The target is a YopX protein domain-containing protein from Gammaproteobacteria, and the sequence here may be just one domain of it. The site is a stretch of strands, flanked by loops and helices, that offers backbone hydrogen bonds alongside hydrophobic and charged side chains.

Target: MIEPILENEFHHDGRGPELKRVVWTYEGKILKGFEYYNPEDVYEERNIKNIILEKVEVFSMAGEEVHGSIVANGETKAAIHRIVDSKWKTQFNPRHIADCEHYQIMFYDEIYDVICKSIVASTGRIVGDKKA

The starting design, a 74-residue minibinder: GIERFNGPILVYPLEDGSIRVYALHEGKYYELTEESPGVYRYEDEDFEAIVRFDEEEQRFRYVDEEELEELEEQ

The two are predicted to dock like this:
């Protein structure tokens, strides 16, 4: 089962929001979050939105066209979902991820699956982040 | 011939600040070996996966051997 976290309009071709920047911490090896644009906004600094991820334990990235997306059937316009009872999550050591959830974030060109403690969507840039 | 991988990758950060990178091919994860900083590779009889971290785009990207050689010649 999937639960929408934040509903956004998809682009007219069914793809998710435009990913502007992937944000990393600690010498670029720990995923912190994303900066993106909603489909209907002009792609300008004042319209940047962000997603901050708490305690990312593992993530997967795939191109949008090759990822077997599960948000499918058209009843929601959410690009961000919590995957309830995730089979993928069961492949990892439960001791390290007991307080984590599986979130799926669908951007225009790529889809991220993330196991982390929480996800927070907000407006603006992610400030003070380390870059490689 | 050998199939070029363009499927999902898995990135598993370790506590010491390093990462392990895997390719998901036909339902299985294959660990990639870091051959040089930010360049990860796996190859067997069925497929080859080459993934690099693109410093300009700050994203992992799939590459093939020809593309990798061109990038290293810059």
């Amino acid at each position: 089962m999937i639960e929408p976290i934040l509903e956004n309009e998809f682009h007219h071709d069914g793809r998710g929001p435009e990913l502007k920047r992937v944000v990393w911490t600690y010498e670029g090896k720990i995923l912190k979050g994303f900066e993106y644009y909603n489909p209907e906004d002009v792609y300008e600094e004042r319209n940047i939105k962000n997603i901050i991820l708490e305690k990312v334990e593992v993530f997967s990235m795939a191109g949008e066209e090759v990822h077997g997306s599960i948000v499918a059937n058209g009843e929601t316009k959410a690009a961000i979902h919590r995957i309830v009872d995730s089979k993928w999550k069961t492949q990892f050591n439960p001791r390290h991820i007991a307080d984590c959830e599986h979130y799926q974030i669908m951007f225009y060109d790529e889809i991220y699956d993330v196991i982390c403690k929480s996800i927070v969507a907000s407006t603006g840039r992610i400030v003070g982040d380390k870059k490689a | 011939g050998i199939e070029r991988f363009n499927g999902p990758i898995l990135v598993y950060p370790l506590e010491d600040g390093s990462i392990r990178v895997y390719a998901l091919h036909e339902g299985k994860y294959y660990e990639l070996t870091e051959e040089s900083p930010g360049v990860y590779r796996y190859e067997d009889e069925d497929f080859e996966a080459i993934v690099r971290f693109d410093e300009e785009e700050q994203r992992f990207r799939y590459v093939d051997e020809e593309e990798l050689e061109e990038l290293e010649e810059q």

Every structure here is computed, and every change in binding is a prediction rather than a measurement. Each variant is made from the current lead, the best design so far, and compared with it. Swapped residues are always the binder's.

What happens with isoleucine in place of Arg59, which forms a salt bridge with target Glu110, rests against target Leu19 and Val22, and hydrogen-bonds to that leucine's backbone?

Result: Predicted affinity is far lower, and the starting design stays. No reliable pose emerges, but a short hydrocarbon side chain cannot form a salt bridge, a likely part of the cost.

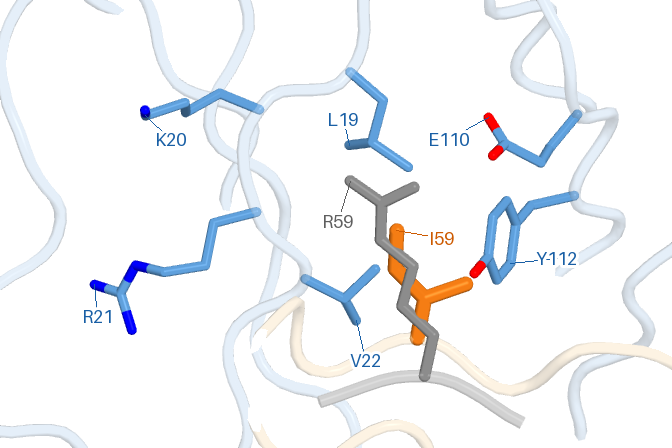
Isoleucine (orange) in place of Arg59 (gray), with target residues including Leu19, Val22 and Glu110 in blue. Dashes in these pictures mark polar contacts in a single prediction; a bond that most other predictions lack is treated as absent in the text.

Ile9, on the binder's first strand, makes backbone hydrogen bonds with target Ser60 and Met61 and lies against the methionine. How does tryptophan in place of Ile9 fare?

Result: The variant is predicted to bind far worse, and its placement is uncertain. The bulky ring may keep the two backbones from pairing.

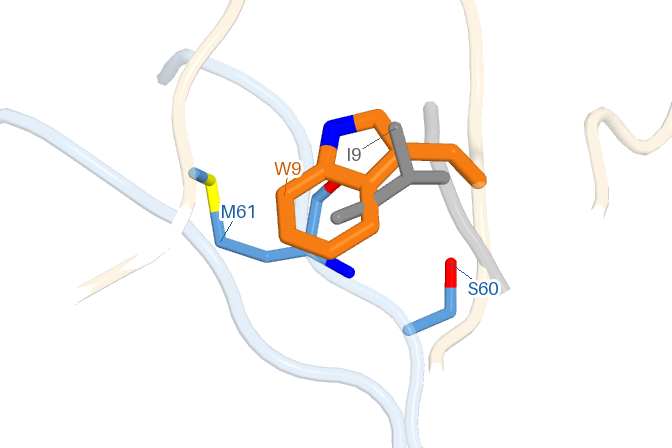
Tryptophan in place of Ile9, beside target Ser60 and Met61.

What about glutamine in place of Ile19, a second-strand residue that only grazes target Lys29?

Result: The swap is predicted to be neutral and is not kept. Glutamine brushes target Trp24 and Lys29. Binder Pro13 gains contact with target Glu57 while binder Gly17 loses its hydrogen bond to target Lys29, shifts that may offset each other.

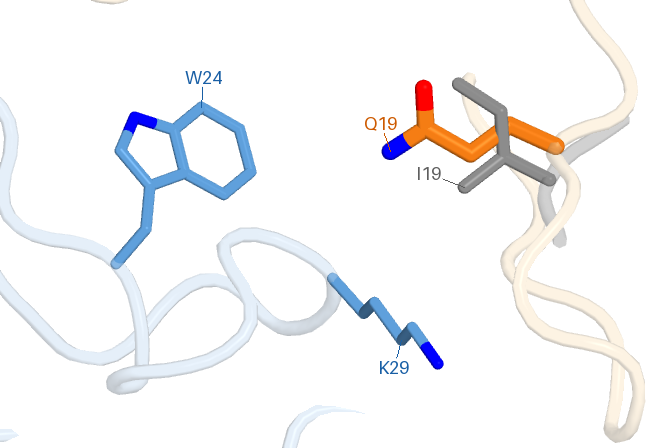
Glutamine in place of Ile19, near target Trp24 and Lys29.

Loop residue Gly7 skims target Met61 and Val66, while Gln58 leans on target Trp24 and makes a backbone hydrogen bond to it. What follows from methionine in place of Gly7 together with isoleucine in place of Gln58?

Result: The pair is predicted to be strongly deleterious. With simultaneous swaps and no dependable structure, neither can be singled out.

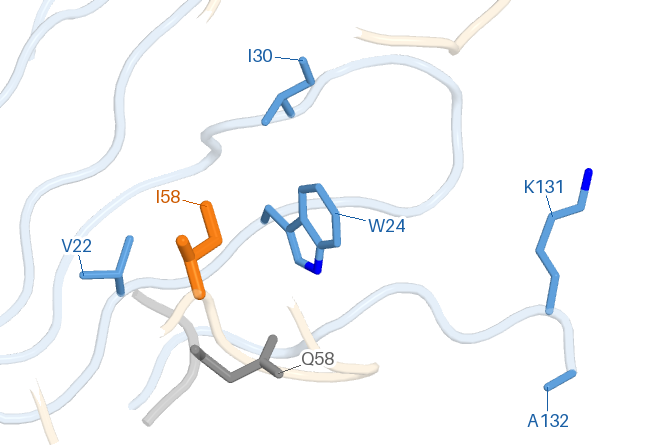
Isoleucine in place of Gln58, with target Val22, Trp24 and Ile30.

On the third strand, Tyr29 hydrogen-bonds to target Trp88. What does glutamine in place of Tyr29 do?

Result: Predicted affinity is lower, and the binding geometry is unsettled. Glutamine can also form hydrogen bonds, but it may lack the reach and rigidity to make this one.

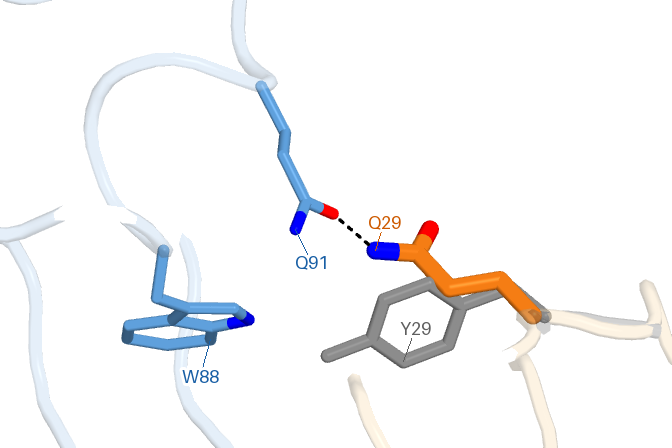
Glutamine in place of Tyr29, near target Trp88 and Gln91.

How does binding respond to arginine in place of Tyr62, a seventh-strand residue in faint contact with target Met61, Ala62 and Gly63?

Result: Predicted affinity is about the same, so the starting design remains the current lead. Arginine keeps the same faint contacts, and binder Arg61 gains a salt bridge with target Glu110 to no evident benefit. Position 62 appears peripheral.

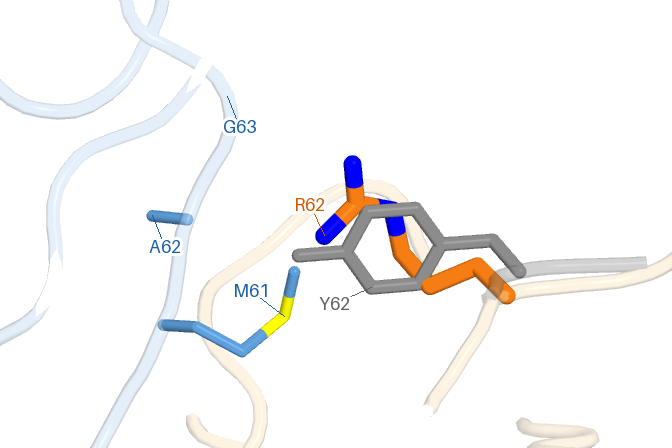
Arginine in place of Tyr62, alongside target Met61, Ala62 and Gly63.

Pro13 lightly touches target Lys29, Glu57 and Val58, and Phe53 sits against target Trp24. What comes of isoleucine in place of Pro13 plus serine in place of Phe53?

Result: This variant is predicted to bind worse, and it yields no trustworthy pose. Removing an aromatic neighbor of the tryptophan could be costly, but this comparison cannot separate the swaps.

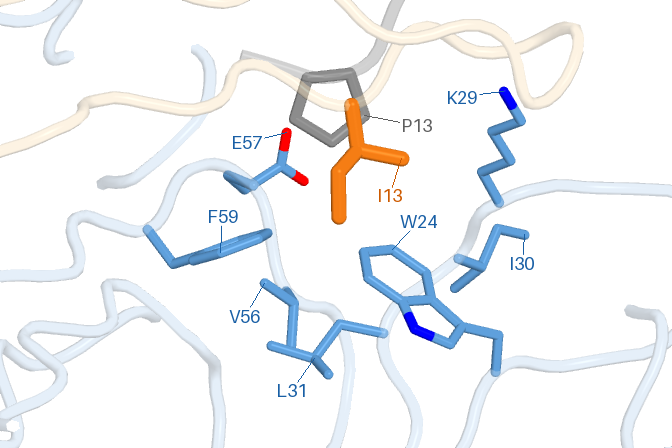
Isoleucine in place of Pro13, with target residues including Lys29, Glu57 and Phe59.

What happens with glycine in place of Gln58, the seventh-strand residue that meets target Trp24 through both packing and a backbone hydrogen bond?

Result: The swap is predicted to be beneficial, and this variant becomes the current lead. Glycine gives up the packing but keeps the hydrogen bond. Binder Glu57 gains a backbone-to-backbone bond with target Val22, while binder Gly17 loses its bond to target Lys29. Glycine's small size and flexibility may let the backbone settle against the target strand.

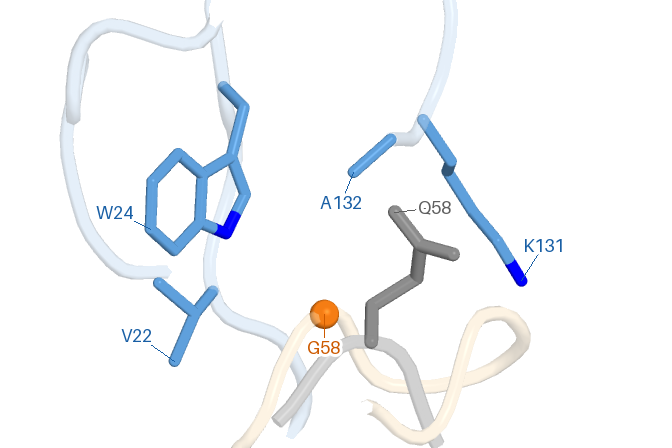
Glycine in place of Gln58, next to target Val22 and Trp24.

Leu10, on the first strand, nestles among target Val58, Trp88 and Phe92. How does lysine in place of Leu10 turn out?

Result: Predicted affinity falls sharply. The complex cannot be modelled with confidence, but burying a charge among these hydrophobic side chains is probably expensive.

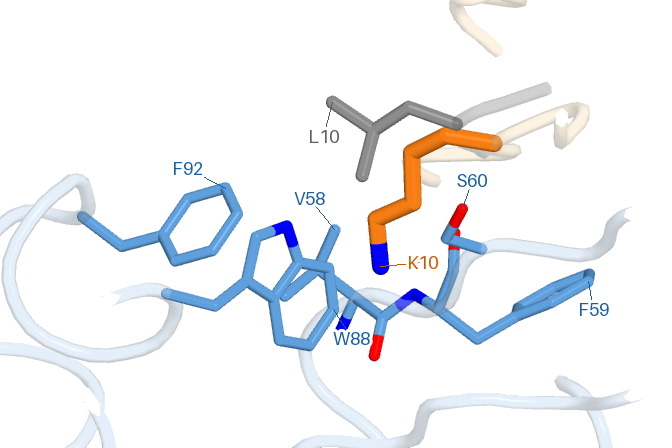
Lysine in place of Leu10, laid onto the earlier design's pose, with target Val58, Trp88 and Phe92.

What about histidine in place of Ile9, whose backbone hydrogen-bonds to target Ser60 and Met61?

Result: The swap is predicted to be highly deleterious, with no clear pose. Histidine and tryptophan both put a ring here, so the position may prefer a branched aliphatic side chain that favors strand geometry.

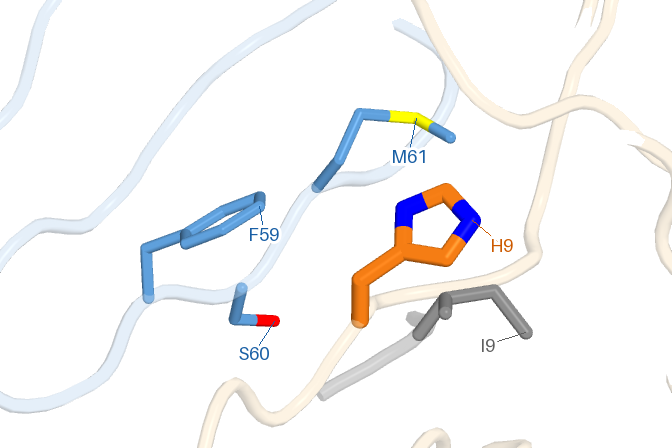
Histidine in place of Ile9, overlaid on the earlier design's pose, with target Phe59, Ser60 and Met61.

Farther along that strand, Tyr12 presses against target Val58. What is the effect of valine in place of Tyr12?

Result: The variant is predicted to bind about as well and is not adopted. Valine only skims target Glu57 and Val58, which suggests that the ring's packing adds little in this design.

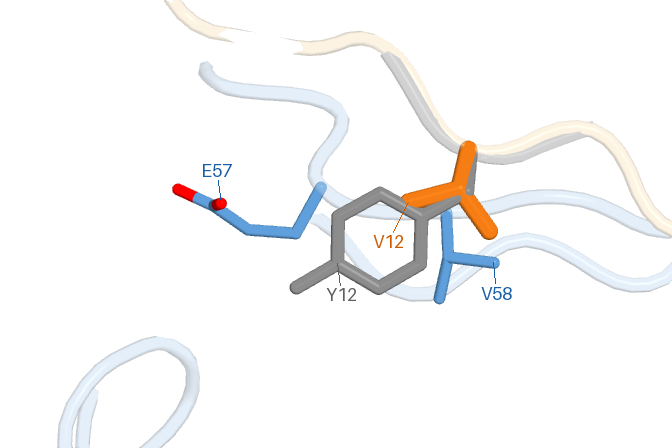
Valine in place of Tyr12, near target Glu57 and Val58.

Val11 pairs its backbone with that of target Phe59 and also packs against this residue. Where does glutamate in place of Val11 leave the design?

Result: Predicted affinity is much lower, and the new contacts cannot be established. A carboxylate probably suits the aromatic neighbor poorly, and glutamate favors strands less than valine does.

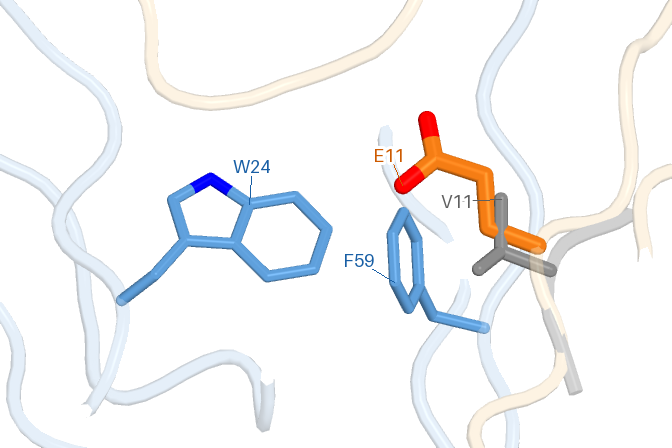
Glutamate in place of Val11, laid onto the earlier design's pose, with target Trp24 and Phe59.

What does methionine in place of Tyr62 do, given the tyrosine's glancing contact with target Met61, Ala62 and Gly63?

Result: It is predicted to be neutral, and the current lead stands. The new methionine and binder Ile9 both settle against target Met61, and binder Phe60 meets target Phe59. The contacts do not explain why this added packing brings no gain.

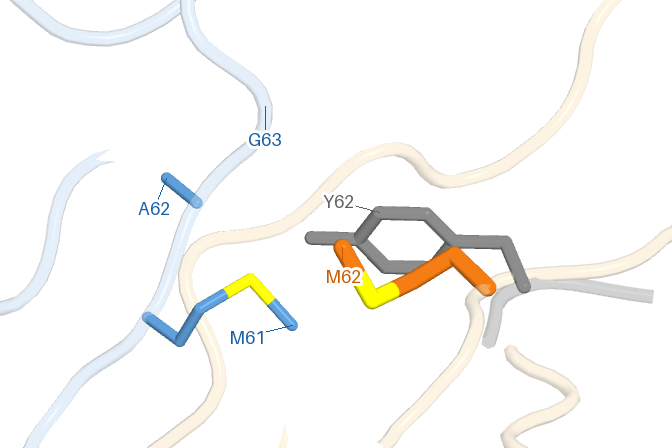
Methionine in place of Tyr62, beside target Met61, Ala62 and Gly63.

Glu69 lies in the binder's helix and has no consistent contact with the target. What follows from alanine in place of Glu69?

Result: Predicted affinity is essentially unchanged, and the swap is dropped. Alanine makes no lasting contact either, as expected for a position outside the interface.

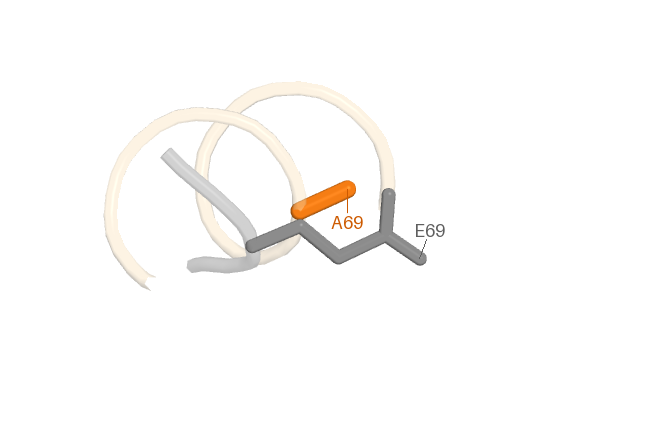
Alanine in place of Glu69, with no target residue close enough to draw.

Binder Glu57 and Gly58 make backbone hydrogen bonds to target Val22 and Trp24, respectively. How does a variant fare with isoleucine in place of Glu57 and leucine in place of Gly58?

Result: It is predicted to bind far worse and cannot be placed reliably. Crowding at position 58 would fit the earlier isoleucine variant too, but each carries a second swap, so the cause remains open.

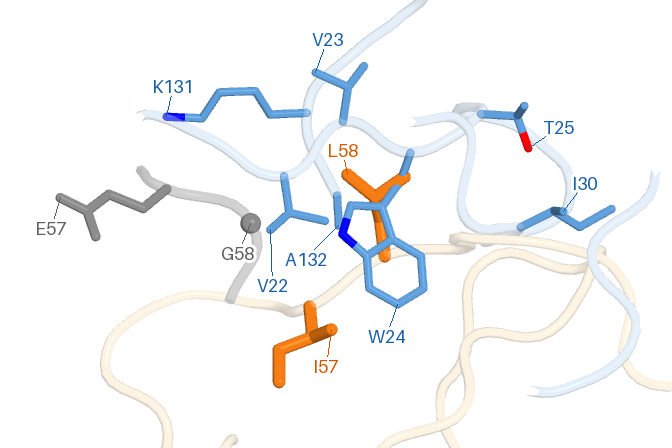
Isoleucine in place of Glu57 and leucine in place of Gly58, overlaid on the earlier design's pose, with target Val22, Val23 and Trp24.

What happens with lysine in place of Phe60, a seventh-strand residue resting against target Trp24?

Result: The swap is predicted to be strongly deleterious. No convincing pose is available, though the likely problem is a charge where a nonpolar ring meets the tryptophan.

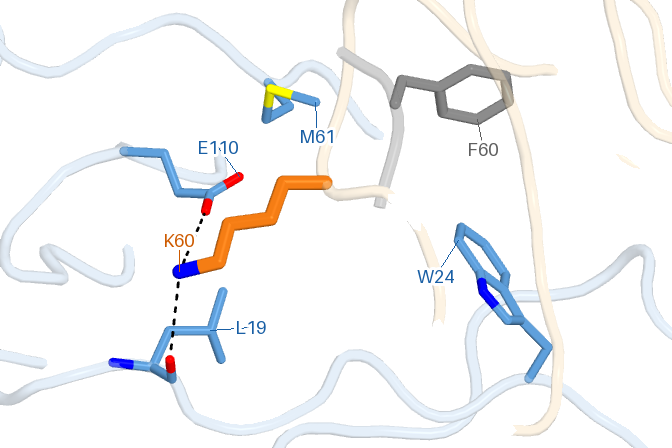
Lysine in place of Phe60, with target Leu19, Trp24, Met61 and Glu110.

And what of valine in place of Phe60, at that same contact with target Trp24?

Result: Predicted affinity holds about level, and phenylalanine stays. Valine contacts target Met61 instead, while binder Tyr62 also leans on that methionine and hydrogen-bonds to the backbone of target Gly63. Set beside lysine, this suggests that hydrophobic character matters more here than the ring itself.

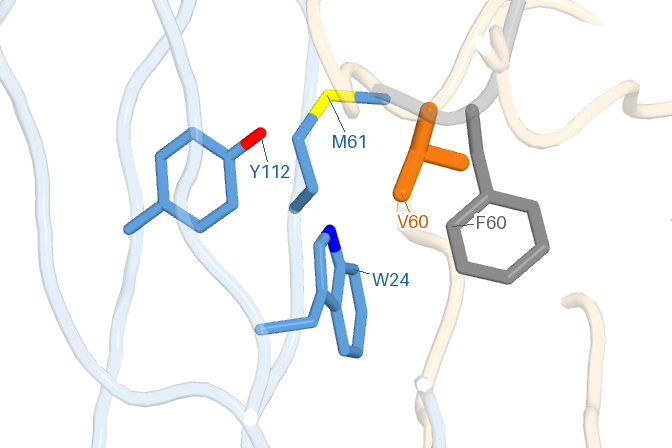
Valine in place of Phe60, near target Trp24, Met61 and Tyr112.

Loop residue Pro8 rests on target Ala62, and Phe60 on target Trp24. What comes of alanine in place of Pro8 with tyrosine in place of Phe60?

Result: Predicted affinity is higher, and both swaps enter the current lead. Alanine merely brushes target Ser60, Met61 and Ala62. Tyrosine fits against target Trp24, Gly28, Phe59 and Met61 and hydrogen-bonds to the glycine's backbone. Binder Pro13, Phe53 and Arg59 gain packing with target Phe59, Gly28 and Glu110, respectively, while binder Glu57 loses its bond to target Val22. A ring anchored by its hydroxyl is a plausible explanation, but neither swap is tested alone.

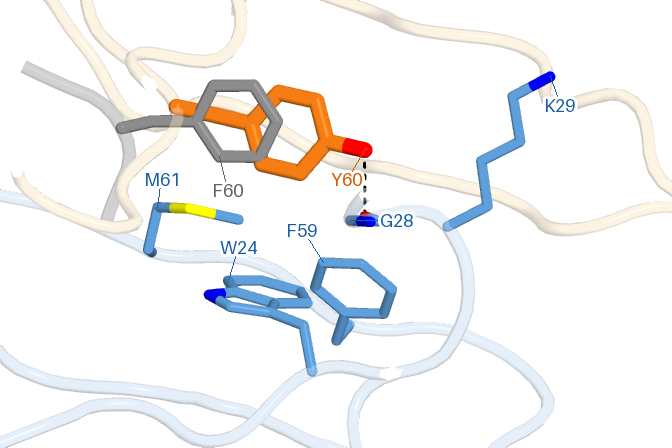
Tyrosine in place of Phe60, among target Trp24, Gly28, Lys29, Phe59 and Met61.

Pro13 now lies against target Phe59. What does isoleucine in place of Pro13 do by itself?

Result: The variant is predicted to bind better and becomes the current lead. Isoleucine tucks against target Ile30, Val56, Glu57 and Phe59, and its backbone hydrogen-bonds to target His96 and the backbone of target Glu57. Binder Tyr12 gains contact with target Phe92 and His96, and binder Ile19 shifts from target Lys29 to Ile30. Binder Phe53 and Arg59 lose packing with target Gly28 and Leu19, respectively. Proline lacks a backbone NH, so replacing it probably extends the strand pairing while adding hydrophobic contact. The earlier paired loss may therefore stem from serine at position 53, although the surrounding design differs.

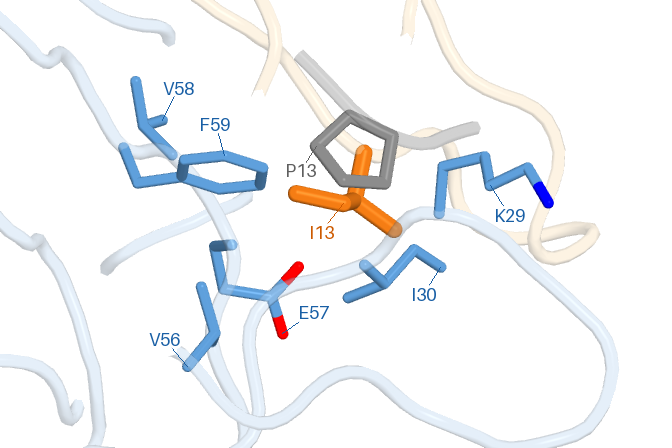
Isoleucine in place of Pro13, with target residues including Ile30, Val56, Glu57 and Phe59.

This last variant is the best overall, with a confidently modelled interface and far higher predicted affinity than the start. It carries alanine in place of Pro8, isoleucine in place of Pro13, glycine in place of Gln58 and tyrosine in place of Phe60.

Final design: GIERFNGAILVYILEDGSIRVYALHEGKYYELTEESPGVYRYEDEDFEAIVRFDEEEGRYRYVDEEELEELEEQ

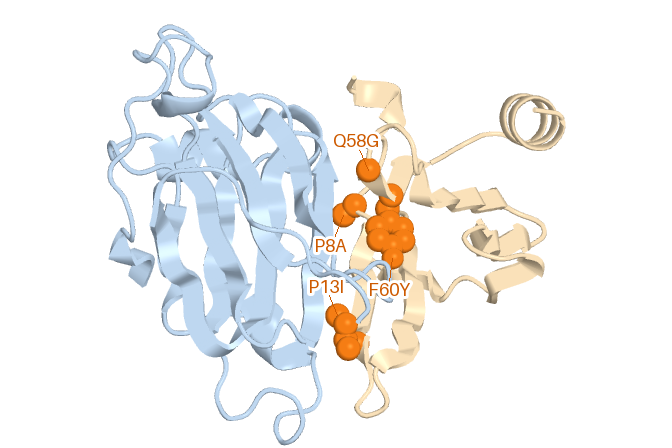
The whole final complex, with the target pale blue, the binder pale orange and side chains that differ from the start as orange spheres.

What, then, does this target want? The predictions favor a binder strand paired with the target backbone from Glu57 to Met61, bearing aliphatic side chains at binder Ile9, Leu10, Val11 and Ile13, with binder Tyr29 reaching target Trp88. Around target Trp24 they favor glycine at binder position 58 and a hydrophobic residue at 60, where the best design has tyrosine, and probably phenylalanine at 53. They also favor keeping binder Arg59 opposite target Glu110. Binder positions 12, 19, 62 and 69 tolerate the swaps tried. The predictions argue against rings at 9, charges at 10, 11 or 60, proline at 13, glutamine at 29, isoleucine at 59 and, less certainly, bulky hydrophobic side chains at 58.